Designing a minibinder for a bacterial adenylate/guanylate cyclase domain-containing protein

Target sequence: MLSGLRFFIRINSADLVGFTQLSEKILPEDLVILLNKIFSEFDKLSDRHGLEKIKTIGDAYMVASGLPTPRADHAKAAAEMALDMQQEISKFNLQHNFELCIRIGINTGPVVAGVIGTKKYIYDLWGDAVNTASRMESHGIPGTIQVSTKTYDLLHNQYIFKERGSIVVKGKGEMKTYLLIGRKV

Starting binder sequence: GAFERRLFRMLRRARNEADYRRAVAYAAGGFLRAVARLLDHNARAGESEEDRDRNDELLMQWREAFSLLMEAYNQMMAFIRRERRRRQ

Co-folded model of the target and the binder:
């Protein structure tokens, strides 16, 4: 079991309403083909930025920065990954004439990492920081990158953010969040 | 649950492409039911905490059903690729 200060991204696929509407128009097999293409491009981005892919959950793609080896630039790597993912979705939309959006949530904090399973071992992450990242994504605005205050504090000198204000998160109360807009010139 | 157990039984017993396509069709049926539930909820939902909690629950069900469909599809494609290599 690994422990310590770690960074991660939790990413959902396109905006659920858009994906659901698309599901009415195309075969489920074609939707699988579509998402496999998108996740394959995200795998390339994860490798390029040195991030650890943790798992996929349906249309959600989960990565961590600073695992298994800690890195000082873990927050920057996650922000760069998120910005590149938004760009990749834009390219995909143009190529296929779709209007998909993704919501990306980023949080920074300690996690517990481990391997579980009896037949097929699964590398996974646990802890409050993981749940917070999930809430950044799930309470986010489609097409945006929502980050926690902890992530904002690490990055505000290097990146342009828009303060979103407080959102209410079940089990946590009000949380101040920010939208990552882009890189500073 | 029972849906997941039946799907994995179908995949374990699959011996040809038709068997895999039946498993994919079964998974697609479960996925489409999850889509229908989410669409129905979205048509009626407001902004209450109960509506948000229900949306989160249905989204989780959608994601689980889609994961199962992806698993069935990926197993089918792995079989098809093995068969193409064997014929070469």
């Amino acid at each position: 079991m690994l422990s310590g200060l770690r960074f991660f991204i939790r990413i959902n696929s396109a905006d659920l309403v858009g994906f659901t509407q698309l599901s009415e128009k195309i075969l489920p097999e074609d939707l699988v083909i579509l998402l496999n293409k998108i996740f394959s491009e995200f795998d390339k981005l994860s490798d390029r930025h040195g991030l650890e892919k943790i798992k996929t959950i349906g249309d959600a793609y989960m990565v961590a920065s600073g695992l298994p080896t800690p890195r000082a630039d873990h927050a920057k790597a996650a922000a760069e990954m998120a910005l590149d993912m938004q760009q990749e979705i834009s390219k995909f939309n143009l190529q296929h004439n779709f209007e998909l959006c993704i919501r990306i949530g980023i949080n920074t904090g300690p996690v517990v990492a481990g391997v579980i399973g009896t037949k097929k071992y699964i590398y996974d992450l646990w802890g409050d920081a993981v749940n917070t990242a999930s809430r950044m994504e799930s309470h986010g605005i489609p097409g945006t990158i929502q980050v926690s205050t902890k992530t904002y504090d690490l990055l505000h000198n290097q990146y342009i953010f828009k303060e979103r204000g407080s959102i209410v998160v079940k089990g946590k109360g009000e949380m101040k969040t920010y939208l990552l807009i882009g890189r500073k010139v | 649950g029972a849906f997941e157990r039946r799907l994995f039984r179908m995949l374990r017993r699959a011996r040809n492409e038709a068997d895999y396509r039946r498993a994919v069709a079964y998974a697609a049926g479960g996925f489409l039911r999850a889509v229908a539930r989410l669409l129905d909820h979205n048509a009626r939902a407001g902004e209450s905490e109960e509506d948000r909690d229900r949306n989160d629950e249905l989204l989780m069900q959608w994601r689980e059903a889609f994961s199962l469909l992806m698993e069935a599809y990926n197993q089918m494609m792995a079989f098809i690729r093995r068969e193409r290599r064997r014929r070469q």

All structures here are modeled, and the effects on binding are estimates that no experiment has tested.

What does D56R, a charge reversal in helix 3, do to the starting binder?

Prediction: The mutation is disfavored by the calculation. Binder D56 has no steady target contact, and with arginine the binder cannot be placed reliably, so the contacts offer no explanation. The starting design remains the parent, the best design so far.

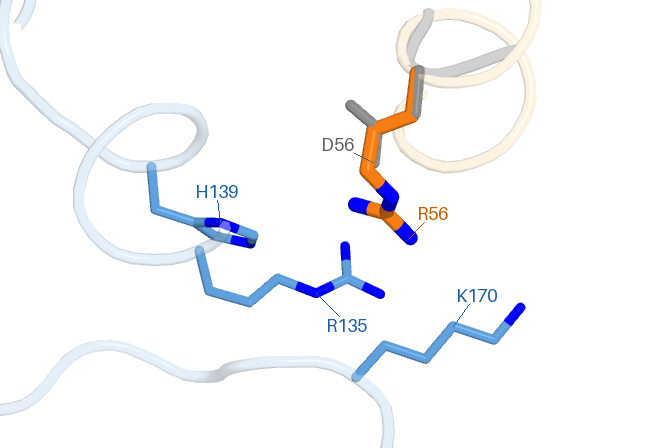
D56R overlaid on the parent's pose, with the old side chain gray, the new one orange and target R135, H139 and K170 blue. Here and below, any dashes link polar atoms that lie close in one sampled model; some don't hold up in repeat predictions, and the text doesn't count them.

How does V35S/Y73R fare, with a mutation in each of helices 2 and 3?

Prediction: The pair is predicted to destabilize the complex and is dropped. In the parent, V35 touches target S23, while Y73 lies against target E29, V32 and I33. Arginine may replace that aromatic packing poorly, but the new pose is uncertain and either mutation could be responsible.

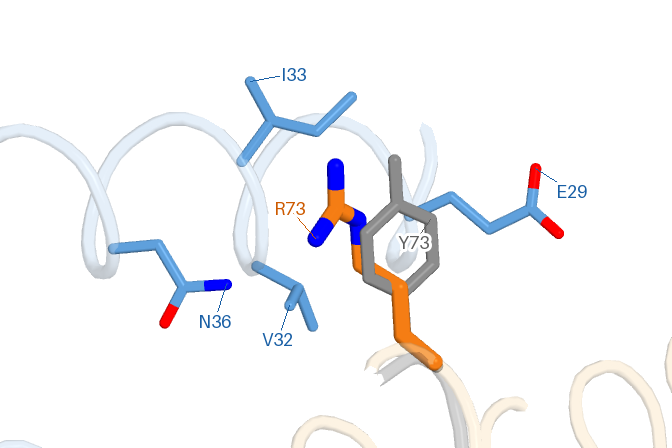
Y73R overlaid on the parent's pose, beside target E29, V32, I33 and N36.

What if the binder takes L38F/D53Q?

Prediction: The calculation disfavors this design, so the parent stays. Binder L38 rests on target L16, and binder D53 forms a salt bridge with target K170. Neutral glutamine cannot keep that charge pair, and phenylalanine needs more room than leucine. Without a dependable pose, both remain only possible causes.

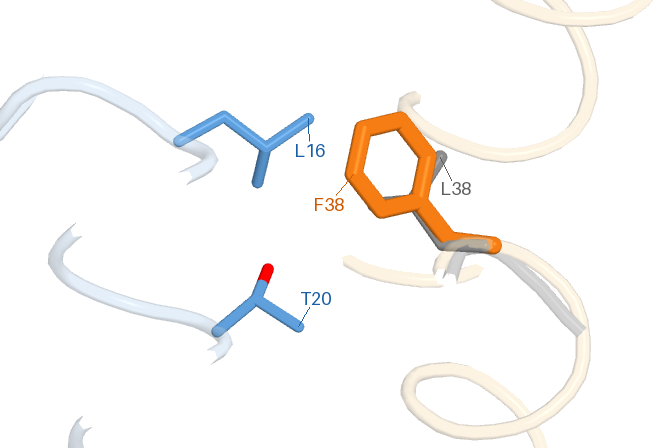
L38F overlaid on the parent's pose, near target L16 and T20.

Does a larger ring in helix 3, Y73W, make a difference?

Prediction: Computed stability is essentially unchanged, and tyrosine is retained. Tryptophan covers the same target residues, E29, V32 and I33, suggesting that either aromatic ring suits this patch. Elsewhere, binder N42 gains contact with target L16, while binder F31 loses target S23.

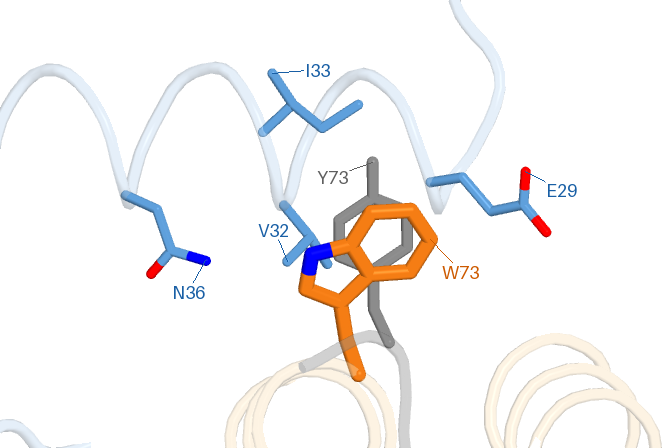
Y73W with target E29, V32, I33 and N36.

What happens with F66L, which trades a ring in helix 3 for an aliphatic side chain?

Prediction: F66L is predicted to stabilize the complex greatly, and this design becomes the parent. Phenylalanine contacts target L31, V32, L35 and G58. Leucine keeps L35 and G58 and adds the target's loop residue D59, while binder M70 now reaches target L35. The smaller, more flexible side chain probably fits better between the target's helix and loop.

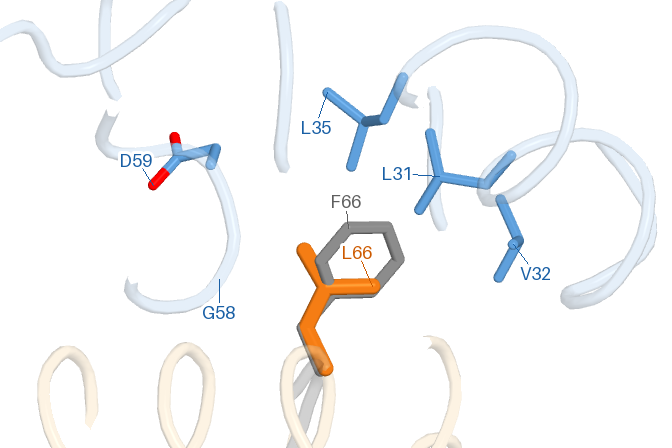
F66L among target L31, V32, L35, G58 and D59.

One turn along the helix, what does M70L do?

Prediction: It is expected to destabilize the complex, so methionine stays. Binder M70 meets a hydrophobic patch of target V32, L35 and F39. Leucine retains V32 and L35 but misses F39, which suggests that methionine's long, unbranched chain supplies useful reach.

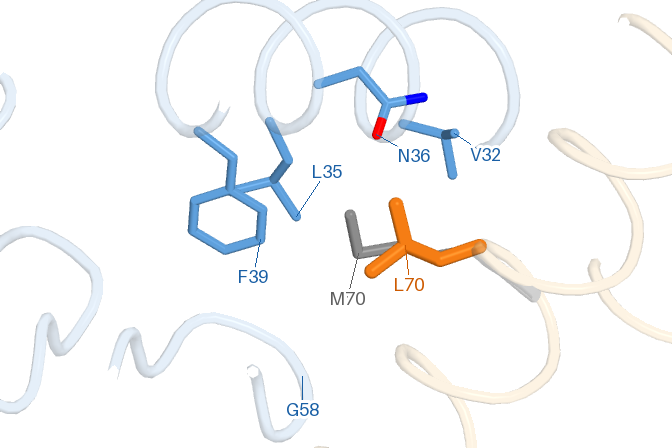
M70L with target V32, L35, N36, F39 and G58.

How does the complex respond to A28S/V35A in binder helix 2?

Prediction: The pair is favored by the calculation and joins F66L in the parent. Binder S28 sits against target P28, as alanine did. Binder V35 packed against target S23, whereas A35 only grazes target T20 and S23. A smaller side chain may let the helix settle more comfortably, but the contacts do not clearly explain the gain, and neither mutation can be credited alone.

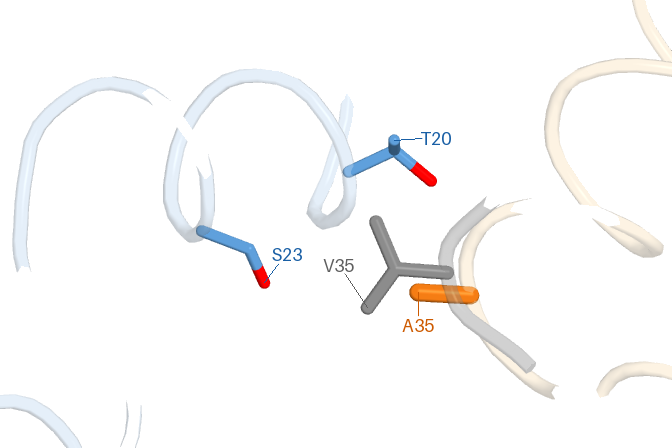
V35A beside target T20 and S23.

What follows from L32F/R63P, in helices 2 and 3?

Prediction: This design is strongly disfavored and is set aside. In the parent, L32 contacts target P28, and R63 lies against target I57 and forms a salt bridge with target D59, despite the like charge of target R10 nearby. The variant has no trustworthy pose. Proline cannot form that bridge and tends to disrupt helices, though the bulkier F32 may also contribute.

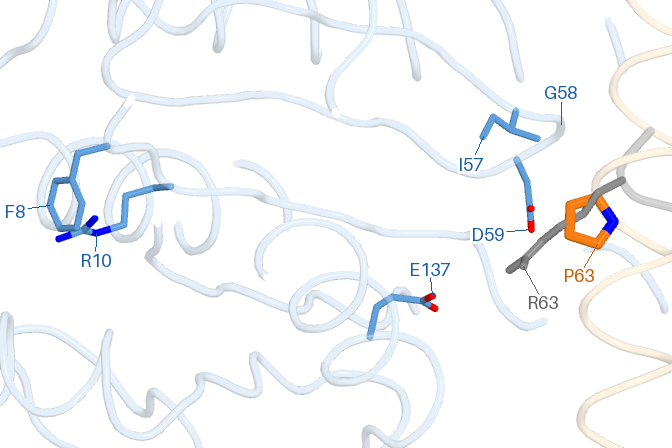
R63P with target R10, I57, G58, D59 and E137.

What is the effect of placing valines in helix 3 with S67V/Y73V?

Prediction: A large destabilization is predicted, leaving the parent unchanged. Binder S67 hydrogen-bonds to the backbone of target G58; valine has no hydroxyl and instead touches target I57. Binder V73 keeps target E29 and V32 but falls short of I33. Binder M70 also exchanges target L35 and F39 for G58, and binder F31 loses target P28. The lost hydrogen bond and the disturbed packing plausibly both matter.

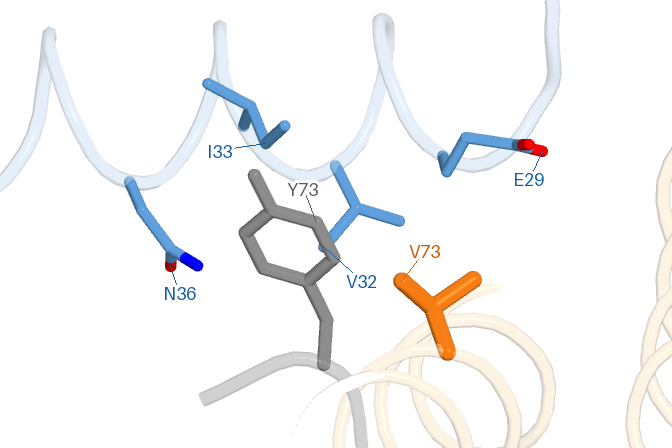
Y73V with target E29, V32, I33 and N36.

Where does S28K/M70V/N74S stand relative to the parent?

Prediction: The calculation heavily disfavors it, and it is not kept. Binder K28 still touches target P28, but V70 retains only target V32, giving up L35 and F39. Binder S74 lacks the hydrogen bond that asparagine made to target N36. Although binder R63 gains a backbone hydrogen bond with target G58 and contact with target A60, binder F31 and L32 leave target P28, and binder L69 leaves target V32. Lost reach at position 70 would agree with M70L, but may be only part of the cause.

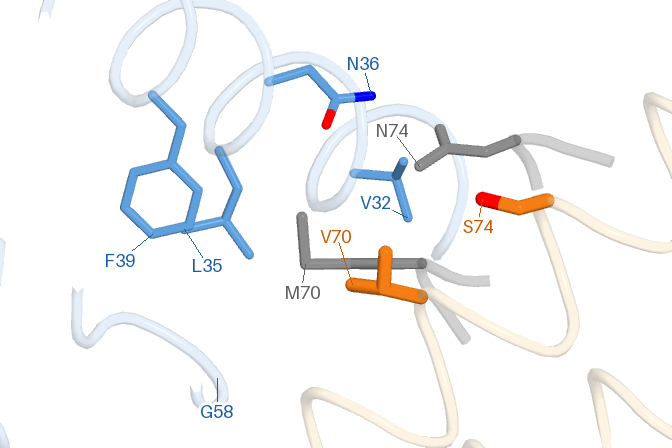
M70V and N74S with target V32, L35, N36, F39 and G58.

What about R21A in helix 2 together with M60V/L66I in helix 3?

Prediction: These mutations are predicted to destabilize the complex severely and are discarded. In the parent, R21 forms a salt bridge with target E29, M60 brushes target I57, and L66 fits against target L35, G58 and D59. Alanine removes the charge, and isoleucine branches closer to the backbone than leucine, so it may fit differently. The variant's placement is too uncertain to separate these effects.

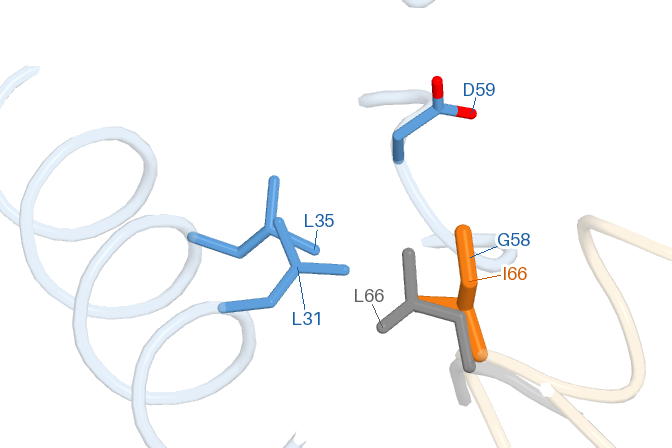
L66I among target L31, L35, G58 and D59.

How does a design carrying A35S/R63V/L69F compare?

Prediction: It is strongly disfavored by the calculation, and the parent stands. Binder S35 loses alanine's faint contact with target T20 and S23. Binder V63 keeps target I57 but cannot pair with D59. Binder F69 adds target E29 to leucine's contacts with P28 and V32, yet binder S28 and F31 both lose target P28. The missing salt bridge may be costly, and the larger ring may displace helix 2.

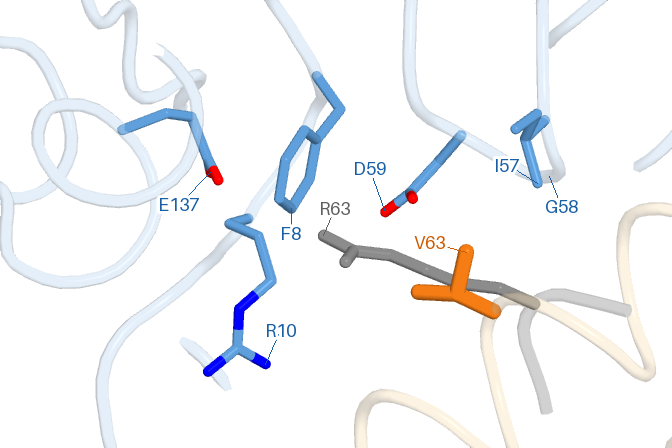
R63V with target R10, I57, G58, D59 and E137.

Does L39V/E71Y, spanning helices 2 and 3, shift the balance?

Prediction: The calculation is about neutral, and neither mutation is adopted. Shortening binder L39 removes its contact with target T20. Binder E71 forms a salt bridge with target K120, which tyrosine only skims. These contacts appear dispensable, unless the two mutations have offsetting effects.

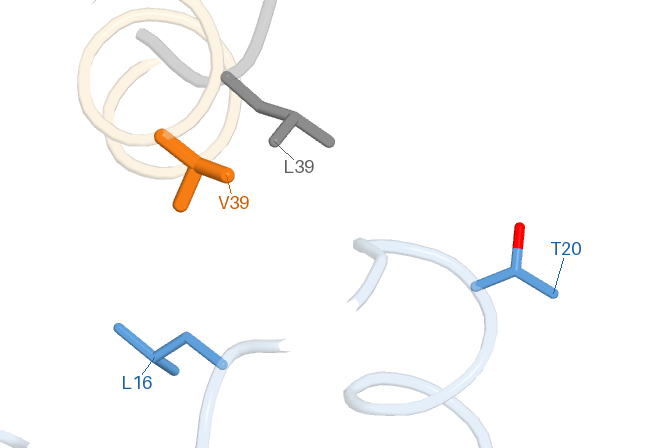
L39V near target L16 and T20.

What does the charge reversal R63E do on its own?

Prediction: R63E is expected to destabilize the complex sharply, so arginine remains. Glutamate might seem a match for nearby target R10, but it replaces the salt bridge to target D59 with a likely repulsion, and no reliable pose emerges. Together with the proline and valine designs, this suggests that pairing with D59 matters more than avoiding R10.

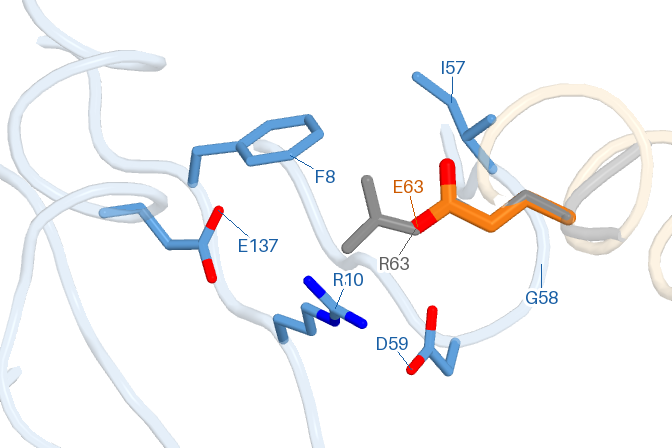
R63E overlaid on the parent's pose, near target R10, I57, D59 and E137.

What comes of L39A/N42R/R52E, across helices 2 and 3?

Prediction: The combination is predicted to stabilize the complex and becomes the parent. Binder L39 touched target T20, whereas A39 only brushes target E24. Binder N42 had no steady partner, but the longer R42 hydrogen-bonds to target T20, and binder W62 now contacts that threonine too. Binder position 52 has no lasting target contact before or after. The new arrangement around T20 may explain the gain, although no mutation is tested alone.

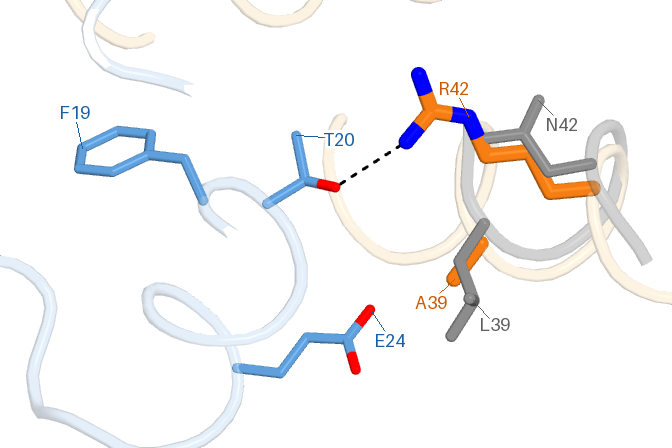
N42R and L39A with target F19, T20 and E24.

The best design overall carries A28S/V35A/L39A/N42R/R52E/F66L. The calculation strongly favors it over the start, and its interface is modeled with confidence.

Final binder sequence: GAFERRLFRMLRRARNEADYRRAVAYASGGFLRAAARLADHRARAGESEEDEDRNDELLMQWREALSLLMEAYNQMMAFIRRERRRRQ

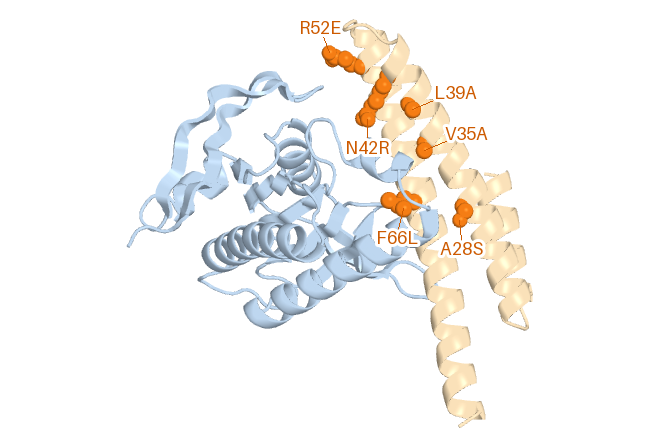
The whole final complex, with the target pale blue, the binder pale orange and side chains that differ from the start as orange spheres.

The predictions favor a binder whose helix 3 lays well-fitted hydrophobic side chains along the target surface from L31 to F39. The clearest preferences are leucine over phenylalanine at binder position 66 and methionine over leucine at 70, while tyrosine and tryptophan serve about equally at 73. Binder W62 and L69 extend this packing, and helix 2 covers target P28 with S28, F31 and L32.

Among polar contacts, the best supported is binder R63 pairing with target D59. The favored design also keeps hydrogen bonds from binder S67 and N74 to target G58 and N36, and salt bridges from binder R21 and D53 to target E29 and K170, respectively. It has alanines at 35 and 39 and an arginine at 42 reaching target T20. Apart from R63, these features are tested only in combinations.

The predictions argue against glutamate at binder position 63, arginine at 56 and shorter side chains at 70. With less certainty about the individual cause, they also disfavor designs with proline or valine at 63, isoleucine at 66, valine at 67, serine at 35 or a nonaromatic residue at 73.